# Reading a Three-Helix Minibinder Against a Cx9C Protein

## The starting design and how it sits

The target is Cx9C motif-containing protein 4, mitochondrial, from the CUG-Ser1 clade of yeasts. The binder is a 65-residue minibinder. Every structure and every verdict on binding here is computed; nothing has been measured at the bench.

Target sequence: MSDEINETCKPQACAIQNCLMKNGYNESKCSYYIDELYKCCKKFYESNGSSASSVCCPKFNLLQLKLKQRELGQIDANLIDTKHG

Starting design: SSEVERTVAELRRLLDSGELDKLPPKYRTNVRNVLEMVERSEEGGPVYSEPLLNLAREVRRELAQ

In silico complex, binder last:
Amino acid sequence: MSDEINETCKPQACAIQNCLMKNGYNESKCSYYIDELYKCCKKFYESNGSSASSVCCPKFNLLQLKLKQRELGQIDANLIDTKHG
Amino acid sequence: SSEVERTVAELRRLLDSGELDKLPPKYRTNVRNVLEMVERSEEGGPVYSEPLLNLAREVRRELAQ
């Protein structure tokens, strides 16, 4: 058994929290920081495989949807899982 | 998650009951806005759950003083 205790992308998550606090929880004013978190989570899954987890990142399938919707690129799940599997 | 669902219910109850009127007005505004954000981004995952949980902890602390 191997657990990966991981707070990868925590600085990006904190930046979102700070932006929301400053802007009355108005999501549209914090889009830059939200995109930065999604980019960080993209790199996390690319490095660790689609079965990895971080408390700061959406699950892999949700992240893929958000990356597509926000035009931030997509992860090739077959490529990353073959590389790590 | 059930913690997120319980927290949403707790903050909505506090908002509806008027208990937030004991606190500076920003708390009523922020609670209303975070609840709307979480509801609209139901599939947003942890991006919005952490701000929700952090605000709830702050509100609980302020009400306990």

The binder meets the target through helix 2, helix 3 and the loop between them. On helix 2, Asn30, Asn33 and Val34 gather around the target's Tyr25, and the Asn33 side chain also hydrogen-bonds to the backbone of the target's Gly24. Met37 rests on the target's Leu20 and Glu27. On helix 3, Pro46 sits against the target's Cys56, Cys57 and Pro58, Val47 against its Leu37 and Tyr38, and Tyr48 both hydrogen-bonds to and lies along its Glu27. Further on, Pro51 touches the target's Leu20 and Tyr25, and Leu55 reaches Tyr25 too.

Each mutant below is compared with the reference, the best design so far. A substitution is carried forward only if the mutant is predicted to bind better.

## Helix 3, facing Leu20 and Tyr25

The first mutant carries the substitution Pro51 to Ala. Its predicted effect is positive, so it becomes the reference. Pro51 lies against the target's Leu20 and Tyr25; the smaller Ala51 keeps only Tyr25. Nearby, Val47 trades the target's Leu37 for Ile16 and gains a backbone hydrogen bond to Gln17. Perhaps the smaller residue lets helix 3 settle more favorably.

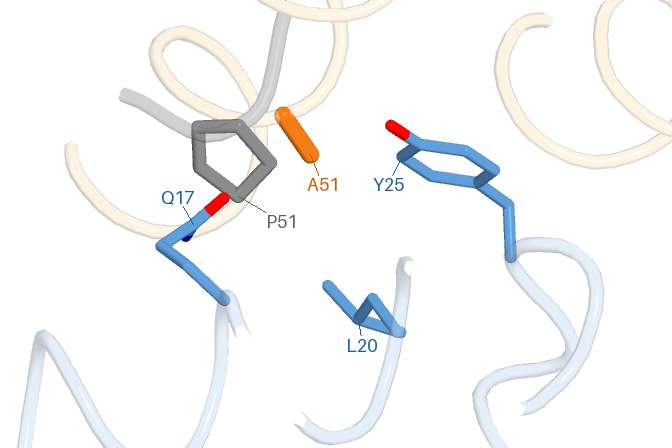
Close-up of Pro51 to Ala, with the old side chain gray, the new one orange and the target's Gln17, Leu20 and Tyr25 blue. Each close-up shows one of several predicted models, with close polar atoms joined by dashes; the text goes by what most predictions agree on, which may be fewer bonds.

## The end of helix 2, near Glu27

The next mutant has Arg40 to Met. Predicted binding is weaker, and the reference stays. Arg40 lies only loosely near the target's Glu27, and Met40 has no lasting contact with the target at all, although Val47 picks up the target's Ala13. A likely reason is charge: arginine is positive and glutamate negative, while methionine is neutral.

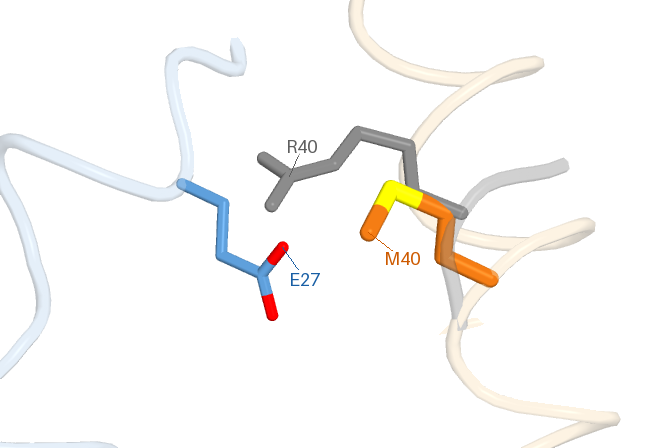
Close-up of Arg40 to Met, with the target's Glu27.

At the same position, Arg40 to Leu is also predicted to be harmful, and is not kept. Leu40, like Met40, finds no steady partner on the target. The same inference fits: a neutral, greasy side chain cannot replace a positive charge near Glu27.

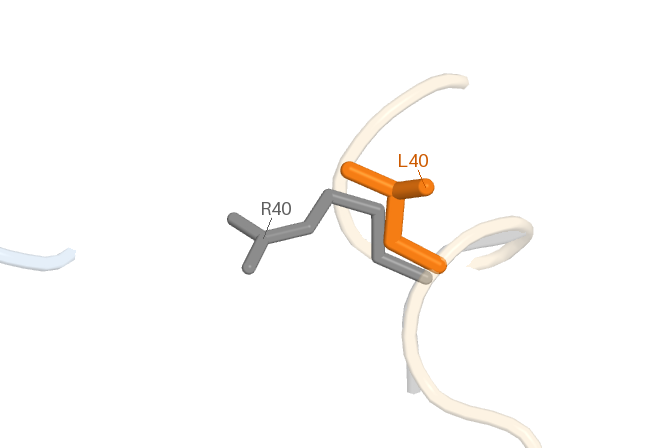
Close-up of Arg40 to Leu, the old binder laid onto the new pose, with no target residue close enough to be drawn.

## Along helix 3 and the loop before it

Now Ala51 to Leu is tried on the reference. The mutant is predicted to bind worse and is dropped. Ala51 touches only the target's Tyr25, whereas Leu51 spreads over Gln17, Leu20, Met21 and Tyr25. Val47 adds the target's Ala13, and Glu50 exchanges packing against Gln17 for a hydrogen bond to it. Yet Tyr48 no longer lies against the target's Glu27. The extra bulk may cost more in displaced neighbors than its new contacts repay.

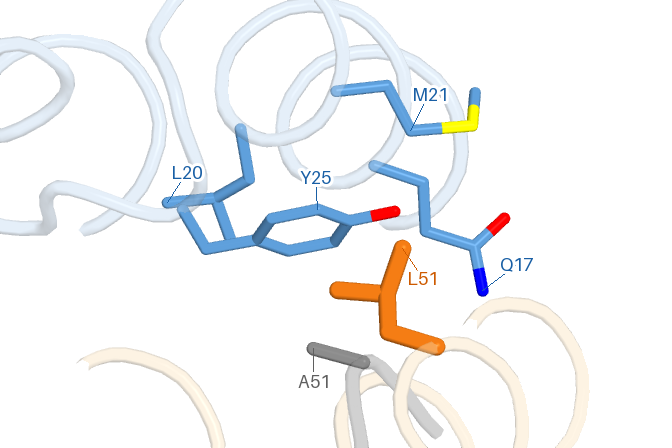
Close-up of Ala51 to Leu, with the target's Gln17, Leu20, Met21 and Tyr25.

Ser41 to Asp, in the loop, is predicted to be harmless: binding is about the same, so the reference is unchanged. Ser41 hovers near the target's Leu62 and Lys66, and Asp41 stays loosely near Lys66 alone. Opposite charges attract, but no salt bridge appears here, which may be why the swap matters so little.

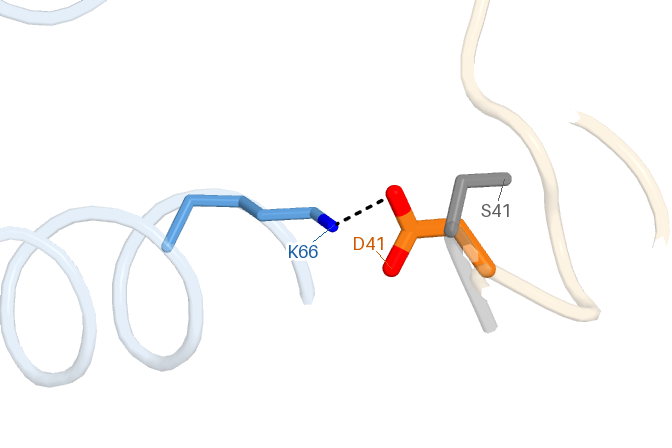
Close-up of Ser41 to Asp, with the target's Lys66.

For the substitution Leu55 to Phe, predicted binding is stronger, and Phe55 joins Ala51 in the reference. Both the old and new side chains rest on the target's Tyr25. Elsewhere, Glu43 gains contact with the target's Leu62, while Glu50 loses Gln17 and Ala51 loses its firm contact with Tyr25. The gain plausibly comes from setting one aromatic ring against another.

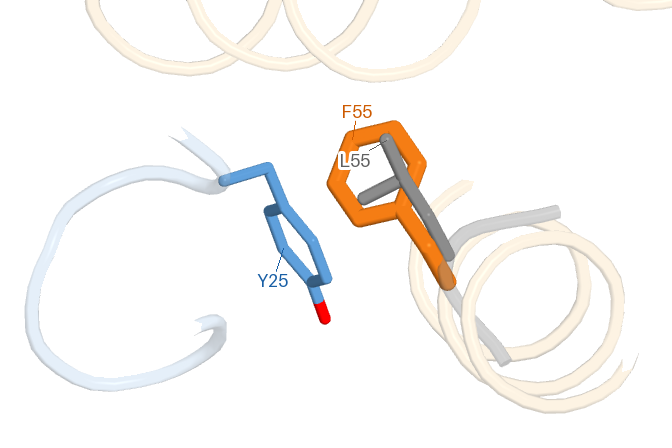
Close-up of Leu55 to Phe, with the target's Tyr25.

Glu50 to Pro has a negative predicted effect, and the reference stands. Both residues make only light contact with the target's Gln17, and Ala51 even gains a backbone hydrogen bond to it. The contacts therefore do not explain the loss. Proline's rigid backbone, which can strain a helix, is one possible cause.

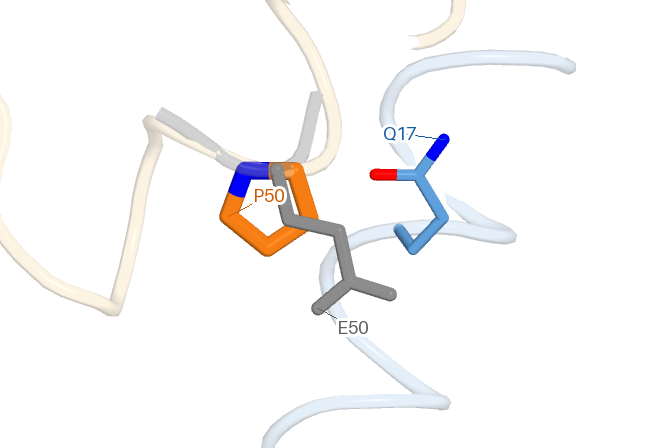
Close-up of Glu50 to Pro, with the target's Gln17.

In the loop, Glu43 to Pro is predicted to be harmful and is set aside. Glu43 lies against the target's Leu62; Pro43 only skims Leu62 and Pro58. Pro46 also loses the target's Cys57, though Val47 gains Ala13. The shorter proline side chain may simply cover less of Leu62.

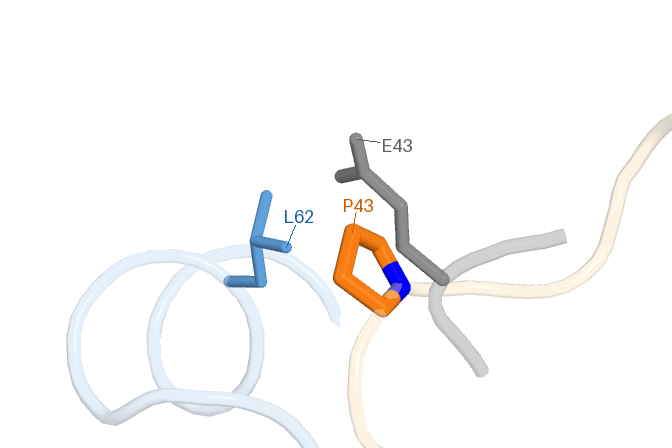
Close-up of Glu43 to Pro, the old binder laid onto the new pose, with the target's Leu62.

With Tyr48 to Leu, the mutant is predicted to bind worse, so Tyr48 remains. Tyr48 hydrogen-bonds to the target's Glu27 and packs along it. Leu48 makes just slight contact with Glu27 and Leu20, while Val47 gains Ala13. Leucine's side chain cannot form hydrogen bonds, which probably leaves Glu27 poorly satisfied.

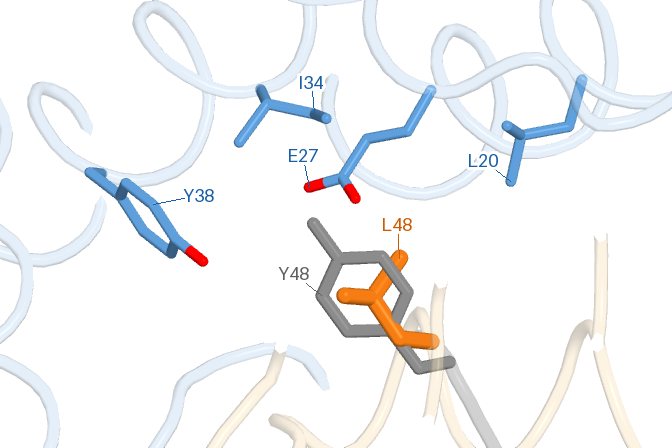
Close-up of Tyr48 to Leu, with the target's Leu20, Glu27, Ile34 and Tyr38.

Ala51 to Ile leaves predicted binding about the same, and Ala51 is retained. In the current reference, Ala51 lies loosely near the target's Gln17, Leu20 and Tyr25; Ile51 presses firmly on all three. Val47 gains the target's Cys56 but loses its backbone hydrogen bond to Gln17, Glu43 leaves Leu62, and Pro46 leaves Cys56. The gains and losses may roughly cancel.

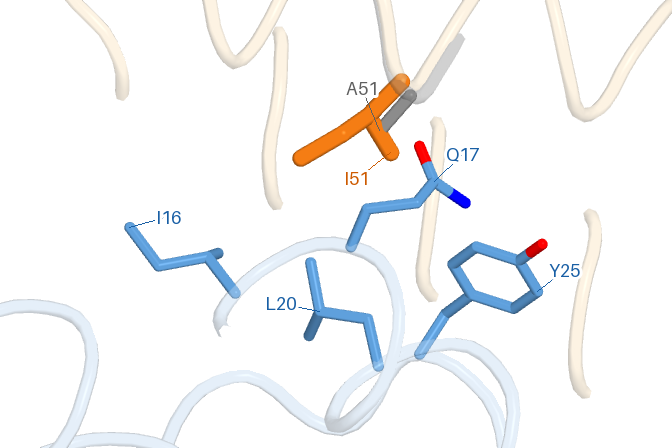
Close-up of Ala51 to Ile, with the target's Ile16, Gln17, Leu20 and Tyr25.

## The last residue of the loop

The next substitution is Gly45 to Asp. This mutant is predicted to bind far better, and Asp45 enters the reference with Ala51 and Phe55. Gly45, with no side chain, merely brushes the target's Pro58 and Leu62. Asp45 hydrogen-bonds to the target's Tyr38 and packs against it. Its neighbor Glu42 now contacts Leu62 and forms a salt bridge with Lys66, and Pro46 gains Pro58, while Glu43 gives up Leu62. The likely benefit is a polar, charged side chain where there was none, beside a tyrosine that can hydrogen-bond.

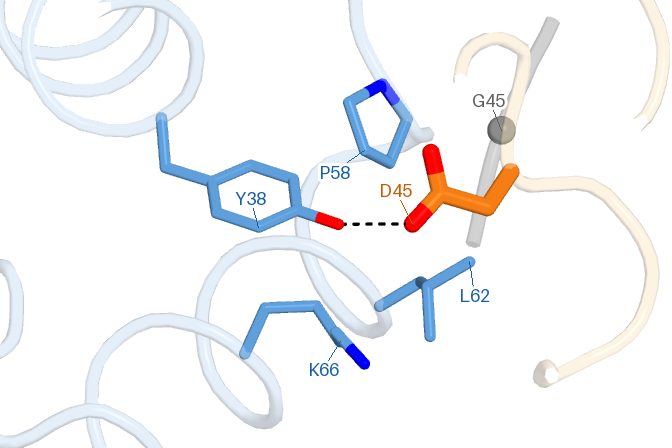
Close-up of Gly45 to Asp, with the target's Tyr38, Pro58, Leu62 and Lys66.

## Helices 2 and 3 around Gly24 and Tyr25

On helix 2, Asn33 to Phe gives weaker predicted binding and is not adopted. The Asn33 side chain hydrogen-bonds to the backbone of the target's Gly24 and rests on Tyr25; Phe33 has only faint contact with both. Asn30 loses Gly24 as well. Val47 swaps Ile16 and its backbone hydrogen bond to Gln17 for the target's Ile34 and Leu37, and Asp45 gains Pro58. Phenylalanine is bulkier and has no side-chain hydrogen bond to offer, a probable reason for the loss.

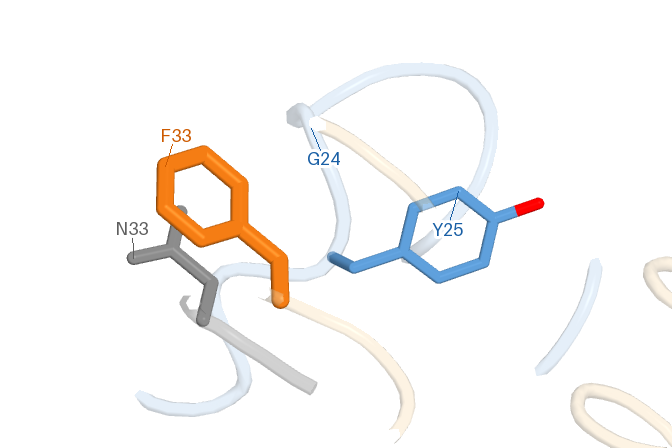
Close-up of Asn33 to Phe, with the target's Gly24 and Tyr25.

Across on helix 3, Phe55 to Pro is predicted to be harmful, and Phe55 stays. Pro55 still rests on the target's Tyr25, and Asn54 gains Met21, but Asn30 loses Gly24. Contact with Tyr25 alone is evidently not enough to account for the result; the missing aromatic ring may be what counts.

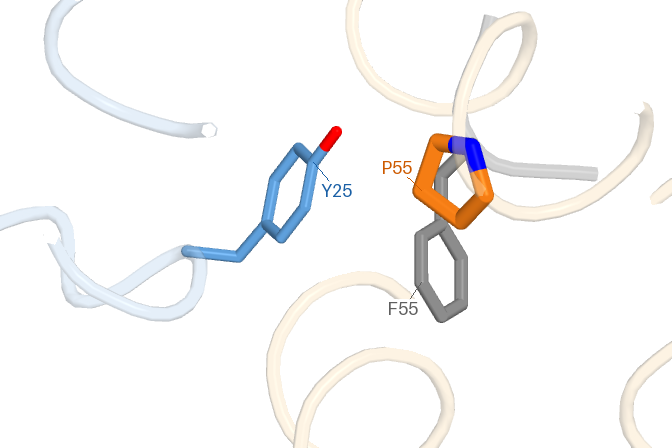
Close-up of Phe55 to Pro, with the target's Tyr25.

Asn33 to Tyr also has a negative predicted effect, leaving the reference as it was. Although tyrosine can hydrogen-bond, Tyr33 does not recover the bond to Gly24's backbone and only lightly meets Gly24 and Tyr25. Its size, shared with phenylalanine, may suit this spot badly.

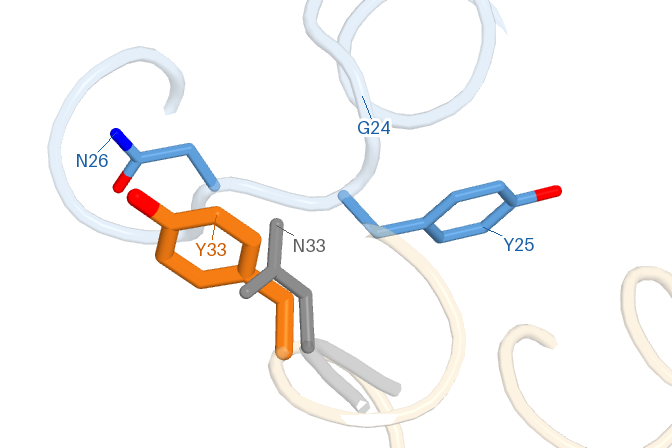
Close-up of Asn33 to Tyr, with the target's Gly24, Tyr25 and Asn26.

## The start of helix 3

Pro46 to Leu is predicted to bind far worse, and Pro46 is kept. Pro46 covers the target's Cys56, Cys57 and Pro58; Leu46 holds only Cys56. Asp45 gains a salt bridge with the target's Lys66 but no longer packs against Tyr38. The compact, rigid proline probably fits this surface better than the flexible leucine.

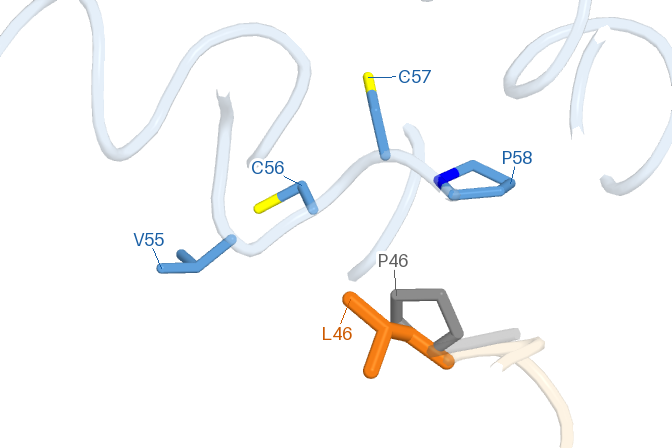
Close-up of Pro46 to Leu, with the target's Val55, Cys56, Cys57 and Pro58.

With Tyr48 to Ile, predicted binding is weaker, and the substitution is rejected. Ile48 loses the hydrogen bond to the target's Glu27 and keeps only slight contact with it. Asp45 and Val47 also stop packing against Tyr38. As with leucine, a purely greasy side chain probably cannot serve Glu27 as tyrosine does.

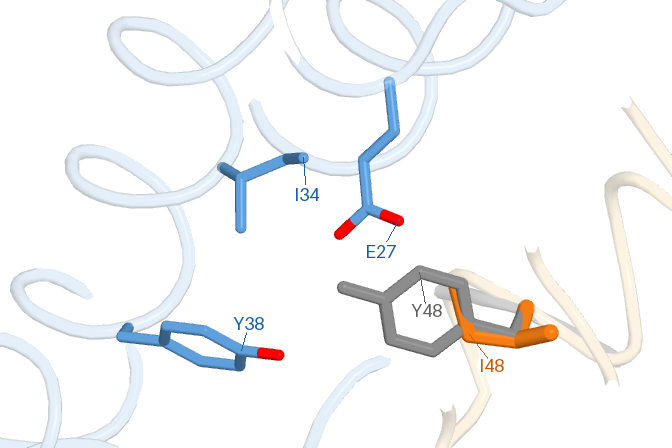
Close-up of Tyr48 to Ile, with the target's Glu27, Ile34 and Tyr38.

## The final design

The best design is the reference carrying Pro51 to Ala, Leu55 to Phe and Gly45 to Asp. It is predicted to bind far better than the starting design.

Final design: SSEVERTVAELRRLLDSGELDKLPPKYRTNVRNVLEMVERSEEGDPVYSEALLNFAREVRRELAQ

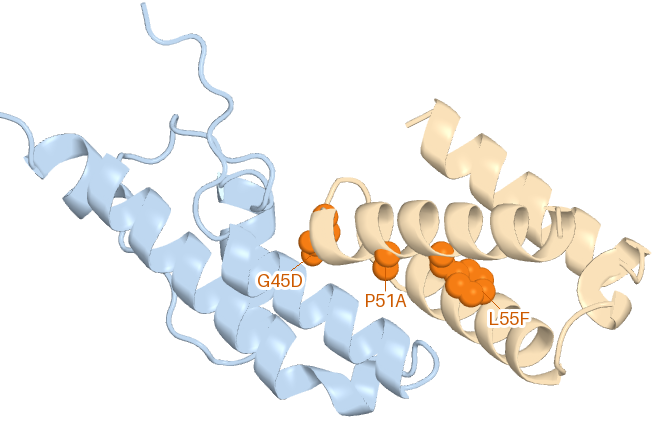
The whole final complex, target pale blue and binder pale orange, with the side chains that differ from the start as orange spheres.

## What this target wants from a binder

Around the target's Gly24 and Tyr25, the predictions favor a modest polar side chain at position 33, where asparagine outdoes both large aromatics, and an aromatic one at position 55, where phenylalanine outdoes leucine and proline. Facing Glu27, they favor tyrosine at 48, which can both pack and hydrogen-bond, over leucine or isoleucine. A positive charge at 40 is also preferred to a greasy side chain, even though its contact is loose.

At the target's Tyr38, aspartate at 45 brings the largest predicted gain, accompanied by Glu42's salt bridge to Lys66. Next to it, proline at 46 suits the Cys56 to Pro58 stretch, and leucine there is predicted to be very costly. Position 51 favors alanine over the original proline; leucine is predicted to hurt and isoleucine to add nothing, so more contact is no guarantee of better binding. Proline is best avoided at 43, 50 and 55, while position 41 seems indifferent to serine or aspartate.

Asn30, Val34, Met37 and Val47 also line the modelled interface, but no substitution tests them, so their importance remains an inference from contacts alone.